Client: The target is a core-binding (CB) domain-containing protein from Cyanophyceae: MATDAFRKEFETYLAQFENYLLTRLRLGTVRQHMAVIRMLIDYLCWDCQVAGFSQIKRGMVCSKFRRWHCGHTGDLESQVKTSVKKFFMYLIECHQIPIGQDVIKGLEIKLKSRGEAQN

The starting antibody Fv, numbered sequentially along each chain, is: VH: QVQLVQSGAEVKKPGASVKLSCKASGFTFSDSVISWVRQAPGQGLEWMGEIDPAYDRINYAQKFQGRVTITADTSTSTAYMELSSLRSEDTAVYYCARLRSVEDYSLSFGNALYFDSWGQGTLVTVSS VL: DIQMTQSPSSLSASVGDKVTITCHASQGIMKLLAWYQQKPGKAPKPLIYAASKLQSGVPSRFSGGGSGADYTLTISSLQPEDFATYYCQQDIQLPFTFGQGTKVEIK

Structure prediction before any mutation:
Amino acid sequence: MATDAFRKEFETYLAQFENYLLTRLRLGTVRQHMAVIRMLIDYLCWDCQVAGFSQIKRGMVCSKFRRWHCGHTGDLESQVKTSVKKFFMYLIECHQIPIGQDVIKGLEIKLKSRGEAQN
Amino acid sequence: QVQLVQSGAEVKKPGASVKLSCKASGFTFSDSVISWVRQAPGQGLEWMGEIDPAYDRINYAQKFQGRVTITADTSTSTAYMELSSLRSEDTAVYYCARLRSVEDYSLSFGNALYFDSWGQGTLVTVSS
Amino acid sequence: DIQMTQSPSSLSASVGDKVTITCHASQGIMKLLAWYQQKPGKAPKPLIYAASKLQSGVPSRFSGGGSGADYTLTISSLQPEDFATYYCQQDIQLPFTFGQGTKVEIK
């Protein structure tokens, strides 16, 4: 109940984010990112009872959600971090949403020395 | 080597249409977004629209919405641009260009975009 | 639409000079900016992407920088083959937009 307004706001930004990603990324990659973020809002609202973007903490996203998502889907940790980081950076840069910098730092990927990158 | 080879110059009267072609080689055509960019004589560059052939996804600049049609034929690796209701101010060189995406996780959004390969250009002259 | 404004519109310089061209975006573009060189009668050629990354085969005398809304292209020692018009282009959003161009003339 307290999360209903937050969920609606989140979903509004998520729709705008999808449209933005489609101008930058191939459709299959966009779909993969969107699937992760749709599960994130469910987790934040239902399991963490988050009611605002400023209530999102590093541990909720970078530890608890990530482990929960990877355990349920088999997706790589780097895939999950990439998707969430792209969305949170979009919120910060394009909508001035107050996502904590410690949350962003927790989503950074350490690439292997051979230069492997995730899309 | 990556190449984009465009159709030859056109002379048209106001009110006519023109359809230009852009044949790609040296890369998998369905893996890249192809844009059309024009340049009026002595003027700068103007993006007109794009197509992603793998998904048949098309975006137009609002200025050209309703007059431009961009298509692709994956069997011939060819992109097309048709501009209708031509006016004298449509006199320009029309380029096709390949949009490259480069991953860079130091960037806020994780990638940068730019046009890494361009066709030779096609002059379209619209005069009475 | 994001307007891109280059300065100067044209310049004349001697071989060996340092040349700096600026590009101002009507909003912050997060280093999502490319530079192109165009010679008369030719298609544009990419020089720089992501504000500062040099395209393969581009001489090291070309460099780019900047952040937010303000960016620069620098030619550290101008050569005769650098006579051209230079364009910036933002890639943060559609429609992609270009600066009006800077014509560099060699004395």

Consultant: All structures and binding outcomes here come from computer prediction, not from experiment.

Client: The first mutant is H:S32L + H:Y55M + H:R57N + H:S108N, with H: and L: marking the antibody's heavy and light chains. What do those residues touch?

Consultant: H:Tyr55 lies against the target's Leu27 and hydrogen-bonds to the Gly28 backbone, while H:Arg57 rests on Leu22 and bonds to its backbone. H:Ser32 grazes Arg26, and H:Ser108 grazes Met89 and Glu93. The mutant ranks far lower than its parent, the starting design, and has no reliable pose. Removing two backbone-binding side chains may be the cost, but the four changes cannot be separated.

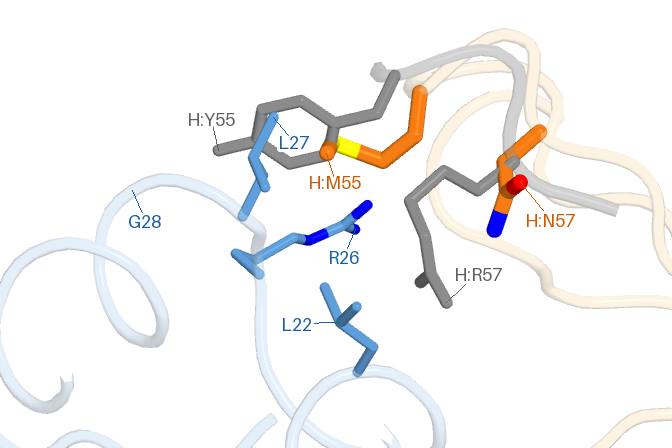
H:Y55M and H:R57N near target Leu22, Arg26, Leu27 and Gly28, with old side chains gray, new ones orange and target residues blue. Only one of the repeated predictions is pictured each time, with dashes for its possible hydrogen bonds; some don't hold up in repeat predictions, and the text doesn't count them.

Client: What about H:D52Y + H:G110H + L:M30H + L:L32W?

Consultant: H:Asp52 forms a salt bridge with Arg26, and L:Met30 leans on Glu93. H:Gly110 and L:Leu32 only brush Lys86 and Arg24, respectively. This one ranks lower, with its placement uncertain. Losing the salt bridge and crowding in four rings are both plausible causes.

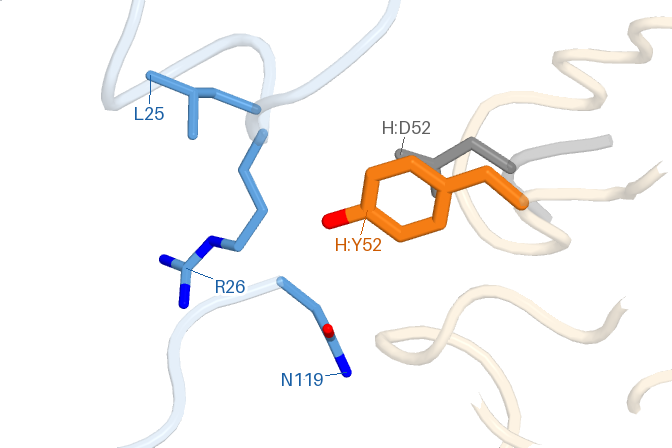
H:D52Y with target Leu25, Arg26 and Asn119.

Client: And L:I92L alone? The backbone of that isoleucine hydrogen-bonds to Tyr20.

Consultant: It ranks far lower, and no dependable pose emerges. Leucine keeps the same backbone and only moves a side-chain branch, so the known contact does not explain the drop.

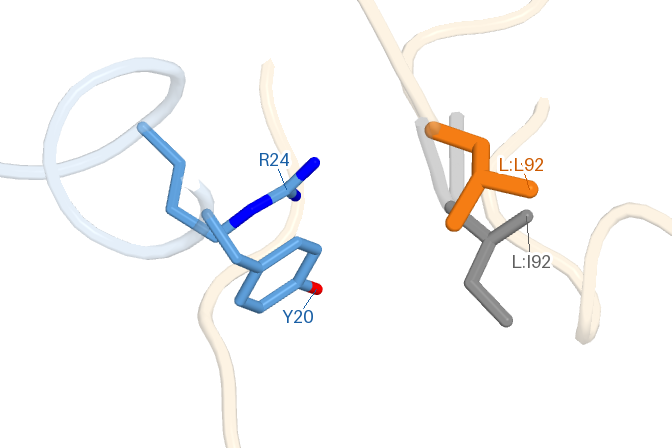
L:I92L beside target Tyr20 and Arg24.

Client: How does H:D52E + H:Y55R + H:L113T + L:I92S fare?

Consultant: The original residues supply the Arg26 salt bridge, the Leu27 and Gly28 contacts, packing against Arg24 and the bond to Tyr20, in that order. The mutant falls far lower, again without a settled pose. Threonine and serine offer less nonpolar surface around Arg24 and Tyr20, which could contribute.

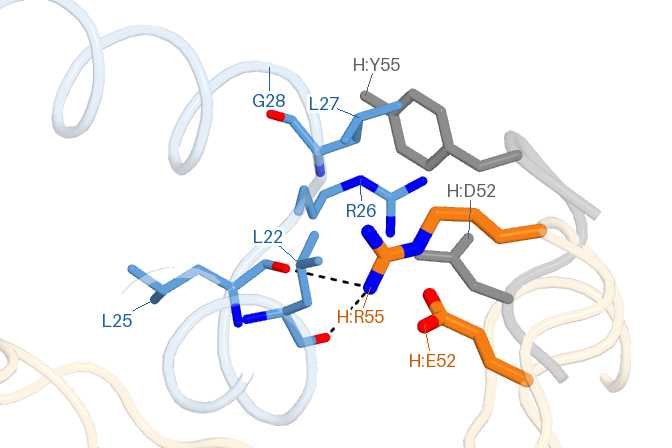
H:Y55R and H:D52E among target Leu22, Leu25, Arg26, Leu27 and Gly28.

Client: Next is H:A54E + H:Y55K + L:I92L + L:Q93M.

Consultant: H:Ala54 hardly reaches Arg26, H:Tyr55 holds Leu27 and Gly28, L:Ile92 bonds to Tyr20, and L:Gln93 has no lasting contact. This mutant ranks far higher and becomes the parent.

The pose shifts. H:Glu54 lies along Arg26 and bonds to the Leu27 backbone. H:Lys55 sits against Leu22 and Leu27 and bonds to the backbones of Leu22 and Leu25. L:Leu92 meets the Tyr20 ring and bonds through its backbone to Arg24, while L:Met93 makes no regular contact. H:Asp31 also gains a salt bridge to Arg26, though some earlier contacts with that arginine go.

An acid beside arginine and an amine beside backbone carbonyls are sensible pairings, but no single change can take the credit. Since L:I92L ranks far lower by itself, its effect seems to depend on context.

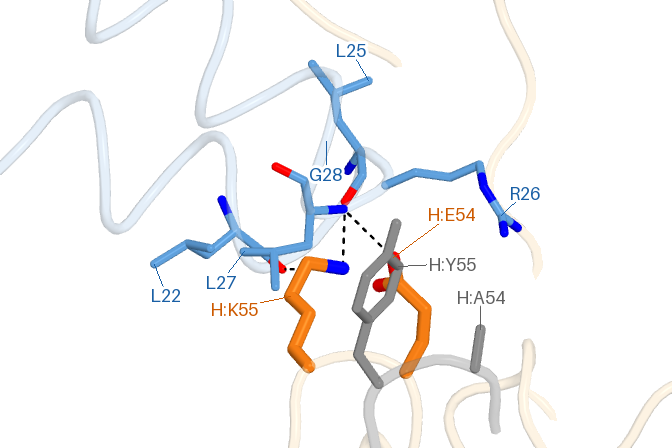
H:Y55K and H:A54E with target Leu22, Leu25, Arg26, Leu27 and Gly28.

Client: On that parent, what happens with H:E54Y + H:S101D + H:L113Q + L:L32D?

Consultant: H:Glu54 engages Arg26 and Leu27, H:Ser101 touches Arg24 and bonds to its backbone, H:Leu113 covers Thr23 and Arg24, and L:Leu32 skims Tyr20 and Arg24. The result ranks far lower, with no trustworthy pose. Acids near Arg24 might look attractive, but its surroundings may need nonpolar cover more than extra charge.

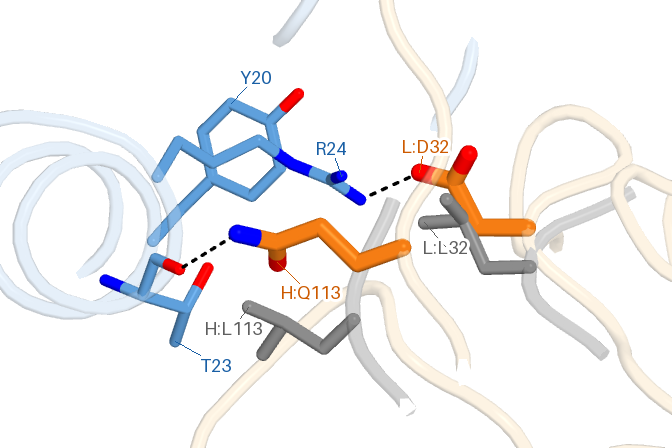
H:L113Q and L:L32D around target Tyr20, Thr23 and Arg24.

Client: And H:R57K + H:L99D + H:G110K + L:L32H?

Consultant: H:Arg57 rests on Leu22. The others make glancing contacts: H:Leu99 with Thr23, H:Gly110 with Tyr20, Arg24 and Lys86, and L:Leu32 with Tyr20 and Arg24. It too ranks far lower and cannot be placed with confidence. One suspect is the lysine replacing glycine, which adds bulk and positive charge near two basic target residues.

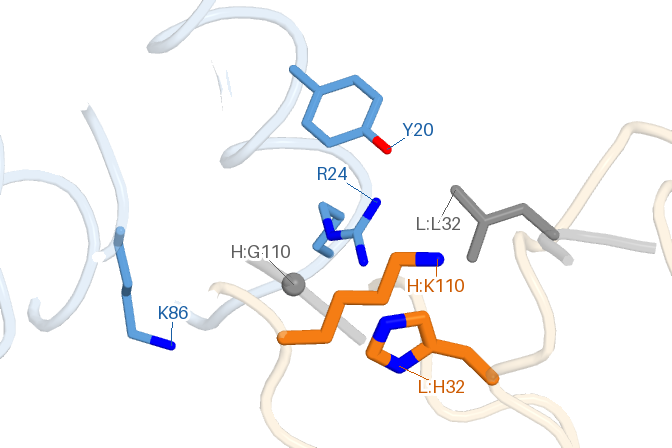
H:G110K and L:L32H near target Tyr20, Arg24 and Lys86.

Client: What does H:S108E do? That serine now touches Met89 and hydrogen-bonds to Glu93.

Consultant: It ranks higher and is carried forward. H:Glu108 trades those contacts for a bond from its backbone to Lys85. Negative charge may suit the neighborhood of Lys85 and Lys86, although no salt bridge appears.

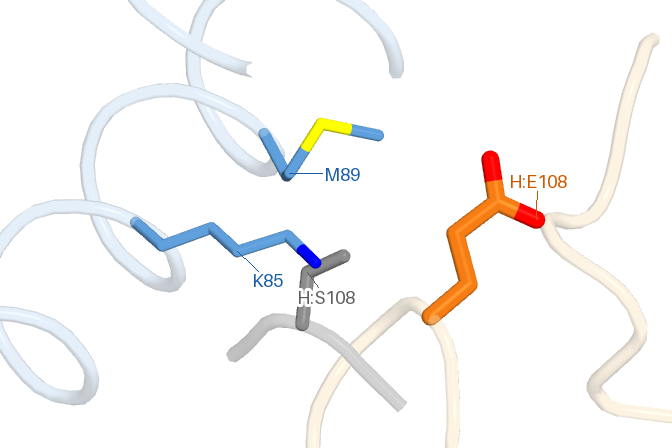
H:S108E with target Lys85 and Met89, the old binder overlaid on the new pose.

Client: Then H:F109W, next door?

Consultant: H:Phe109 nestles among Tyr20, Arg24, Lys86 and Met89, and its backbone bonds to Lys86. Tryptophan ranks lower. It keeps only the Met89 contact, and despite some new packing elsewhere, the parent's H:Glu54 salt bridge to Arg26 and H:Asn111 bond to Arg24 disappear. The double ring is probably too large for this recess.

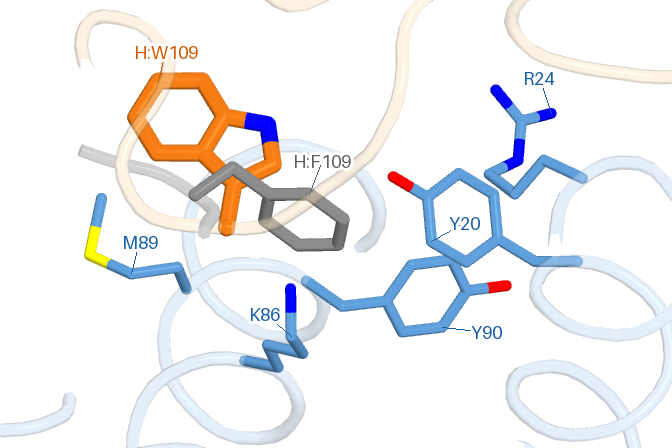
H:F109W among target Tyr20, Arg24, Lys86, Met89 and Tyr90.

Client: How about H:N111L? The asparagine hydrogen-bonds to Arg24 and touches Leu25.

Consultant: That ranks far lower. Leucine lies against Arg24, but its side chain cannot hydrogen-bond, and H:Phe109 loses its Arg24 contact and its bond to Lys86. A polar group here seems to help seat the whole loop.

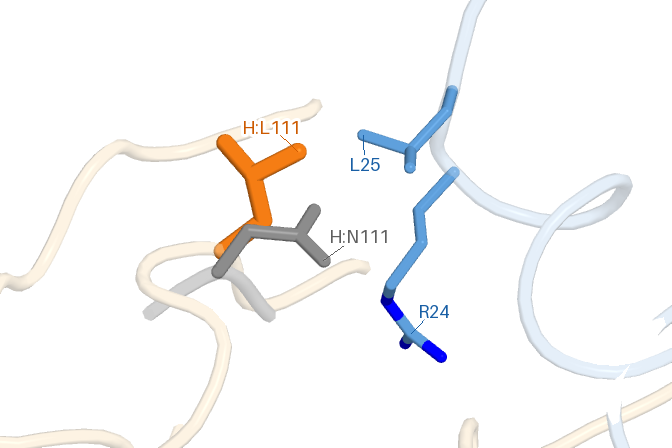
H:N111L beside target Arg24 and Leu25, the old binder overlaid on the new pose.

Client: What comes of H:P53L + H:Y105S + H:N111T + L:L94K?

Consultant: H:Pro53 has no stable contact, H:Tyr105 lies on Thr82 and Ile109, H:Asn111 bonds to Arg24, and L:Leu94 rests on Thr23. The mutant ranks higher, so all four changes enter the parent.

The pose moves again. H:Leu53 and H:Ser105 make no sustained contact, and H:Thr111 bonds to Arg24 through its backbone. L:Lys94 stays against Thr23 and adds backbone bonds to Asn19 and Thr23. H:Arg57 takes over from H:Lys55 in bonding to the Leu22 and Leu25 backbones. The new bonds may outweigh the lost tyrosine packing, but individual contributions are unresolved.

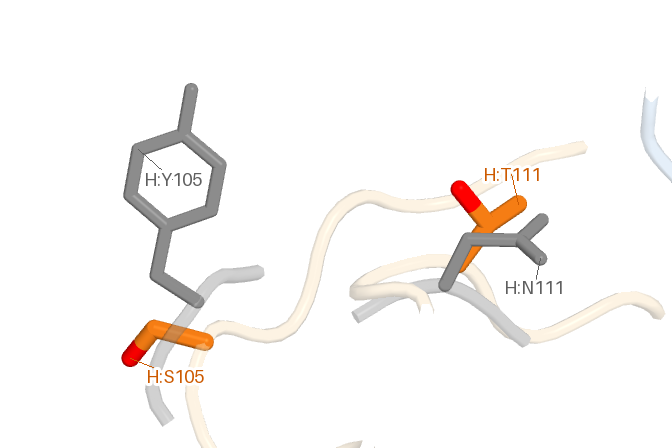
H:Y105S and H:N111T, the old binder overlaid on the new pose, with no target residue near enough to draw.

Client: And H:F109L? The phenylalanine now sits against Tyr20, Leu21 and Lys86.

Consultant: Leucine ranks higher and is kept. It retains all three contacts and adds Arg24. H:Thr111 gains a side-chain bond to Arg24, and L:Gln27 reaches His95. Taken with the tryptophan result, this suggests that a compact hydrophobic side chain lets the loop settle better.

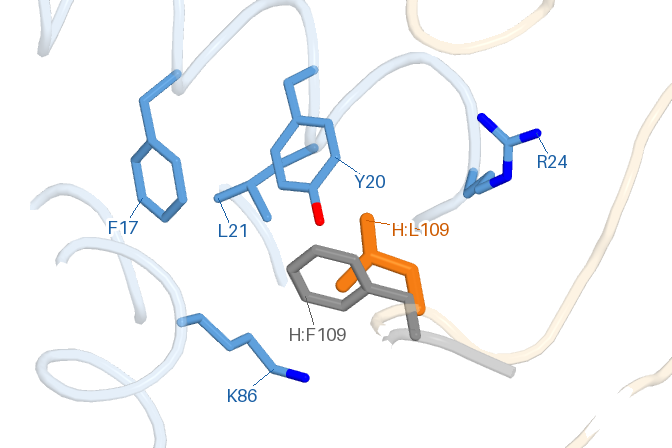
H:F109L among target Phe17, Tyr20, Leu21, Arg24 and Lys86.

Client: What about H:L109W + L:L32W + L:L92Q + L:K94T?

Consultant: H:Leu109 fills that recess, L:Leu32 touches Arg24, L:Leu92 lies on Tyr20 and Cys94 while bonding to Arg24, and L:Lys94 holds Asn19 and Thr23. The combination ranks far lower. H:Trp109 again packs only against Met89, though its backbone bonds to Lys86, and H:Thr111 loses its side-chain bond to Arg24. L:Trp32 adds Tyr20 contacts, L:Gln92 loses Cys94, and L:Thr94 keeps the backbone bonds. Given its showing alone, tryptophan at H:109 probably accounts for part of the fall.

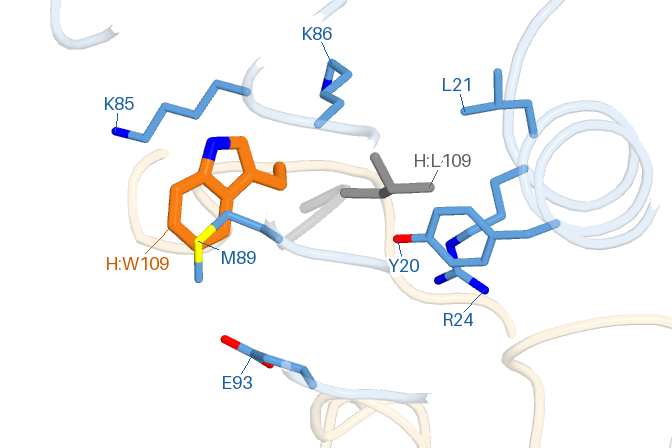
H:L109W with target Tyr20, Leu21, Arg24, Lys85, Lys86, Met89 and Glu93.

Client: How does H:E54Q + H:R57Y + H:L109F + H:L113I compare?

Consultant: H:Glu54 pairs with Arg26, H:Arg57 bonds to the Leu22 and Leu25 backbones, H:Leu109 occupies the recess, and H:Leu113 leans on Arg24. The mutant comes out lower. H:Gln54 loses hold of the target, H:Tyr57 just grazes Leu22, and both H:Thr111 bonds to Arg24 vanish. H:Phe109 and H:Ile113 add Leu25 and Thr23 contacts, respectively, but extra packing apparently cannot replace the polar links.

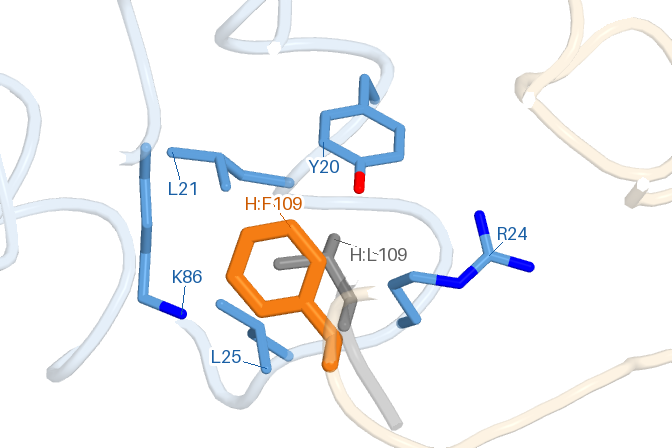
H:L109F among target Tyr20, Leu21, Arg24, Leu25 and Lys86.

Client: And H:K55R? The lysine now only skirts Arg24, Leu25 and Arg26.

Consultant: It ranks about level, and the parent stays. Arginine brings positive charge close to Arg26, so it probably has little to offer at this loosely engaged position.

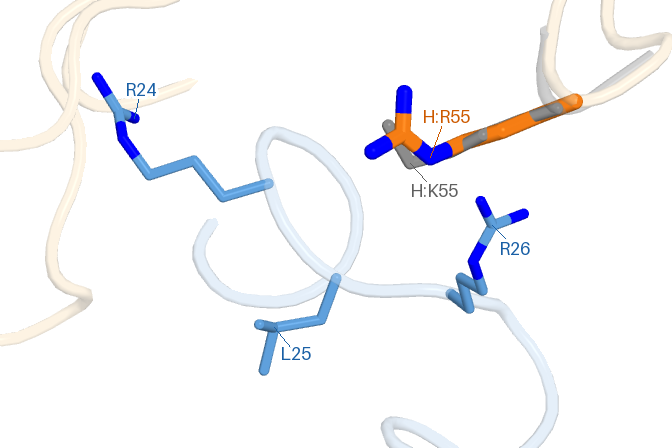
H:K55R near target Arg24, Leu25 and Arg26.

Client: Which design is best overall?

Consultant: The one carrying H:P53L + H:A54E + H:Y55K + H:Y105S + H:S108E + H:F109L + H:N111T + L:I92L + L:Q93M + L:L94K. It ranks far higher than the start, with a confidently predicted interface.

Its sequence is: VH: QVQLVQSGAEVKKPGASVKLSCKASGFTFSDSVISWVRQAPGQGLEWMGEIDLEKDRINYAQKFQGRVTITADTSTSTAYMELSSLRSEDTAVYYCARLRSVEDSSLELGTALYFDSWGQGTLVTVSS VL: DIQMTQSPSSLSASVGDKVTITCHASQGIMKLLAWYQQKPGKAPKPLIYAASKLQSGVPSRFSGGGSGADYTLTISSLQPEDFATYYCQQDLMKPFTFGQGTKVEIK

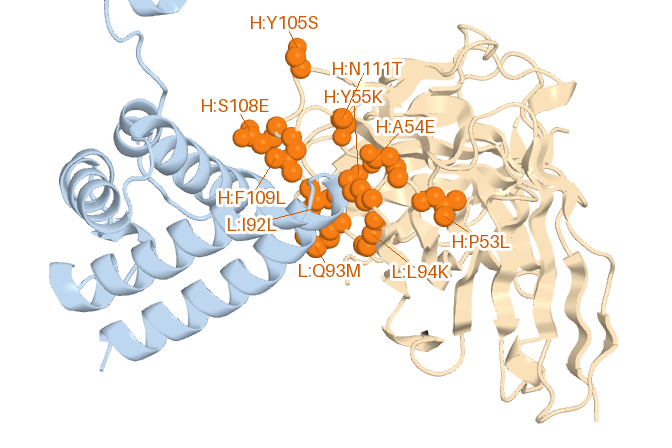
The whole final complex, target pale blue and binder pale orange, with side chains that differ from the start as orange spheres.

Client: So what does this target want from a binder?

Consultant: The predictions favor surrounding the target's Arg24 with both polar and nonpolar partners: a salt bridge from L:Asp91, hydrogen bonds from a small polar residue such as H:Thr111, and cover from H:Leu113 and L:Leu32. The recess between Tyr20, Leu21, Arg24 and Lys86 prefers leucine at H:109 to phenylalanine, and phenylalanine to tryptophan. Glutamate outranks serine at H:108, ending up against Met89.

Other preferences are less certain, because they rest on grouped changes and modelled contacts. They include an acid at H:54 for Arg26, a donor such as H:Arg57 for the Leu22 and Leu25 backbones, and hydrophobic L:Met30, L:Leu92 and L:Met93 over the patch formed by Tyr20, Tyr90 and Cys94. At L:94, the backbone supplies the bonds to Asn19 and Thr23.

The predictions argue against tryptophan at H:109, leucine at H:111 and, more tentatively, bulk at H:110 or trading polar links for extra packing.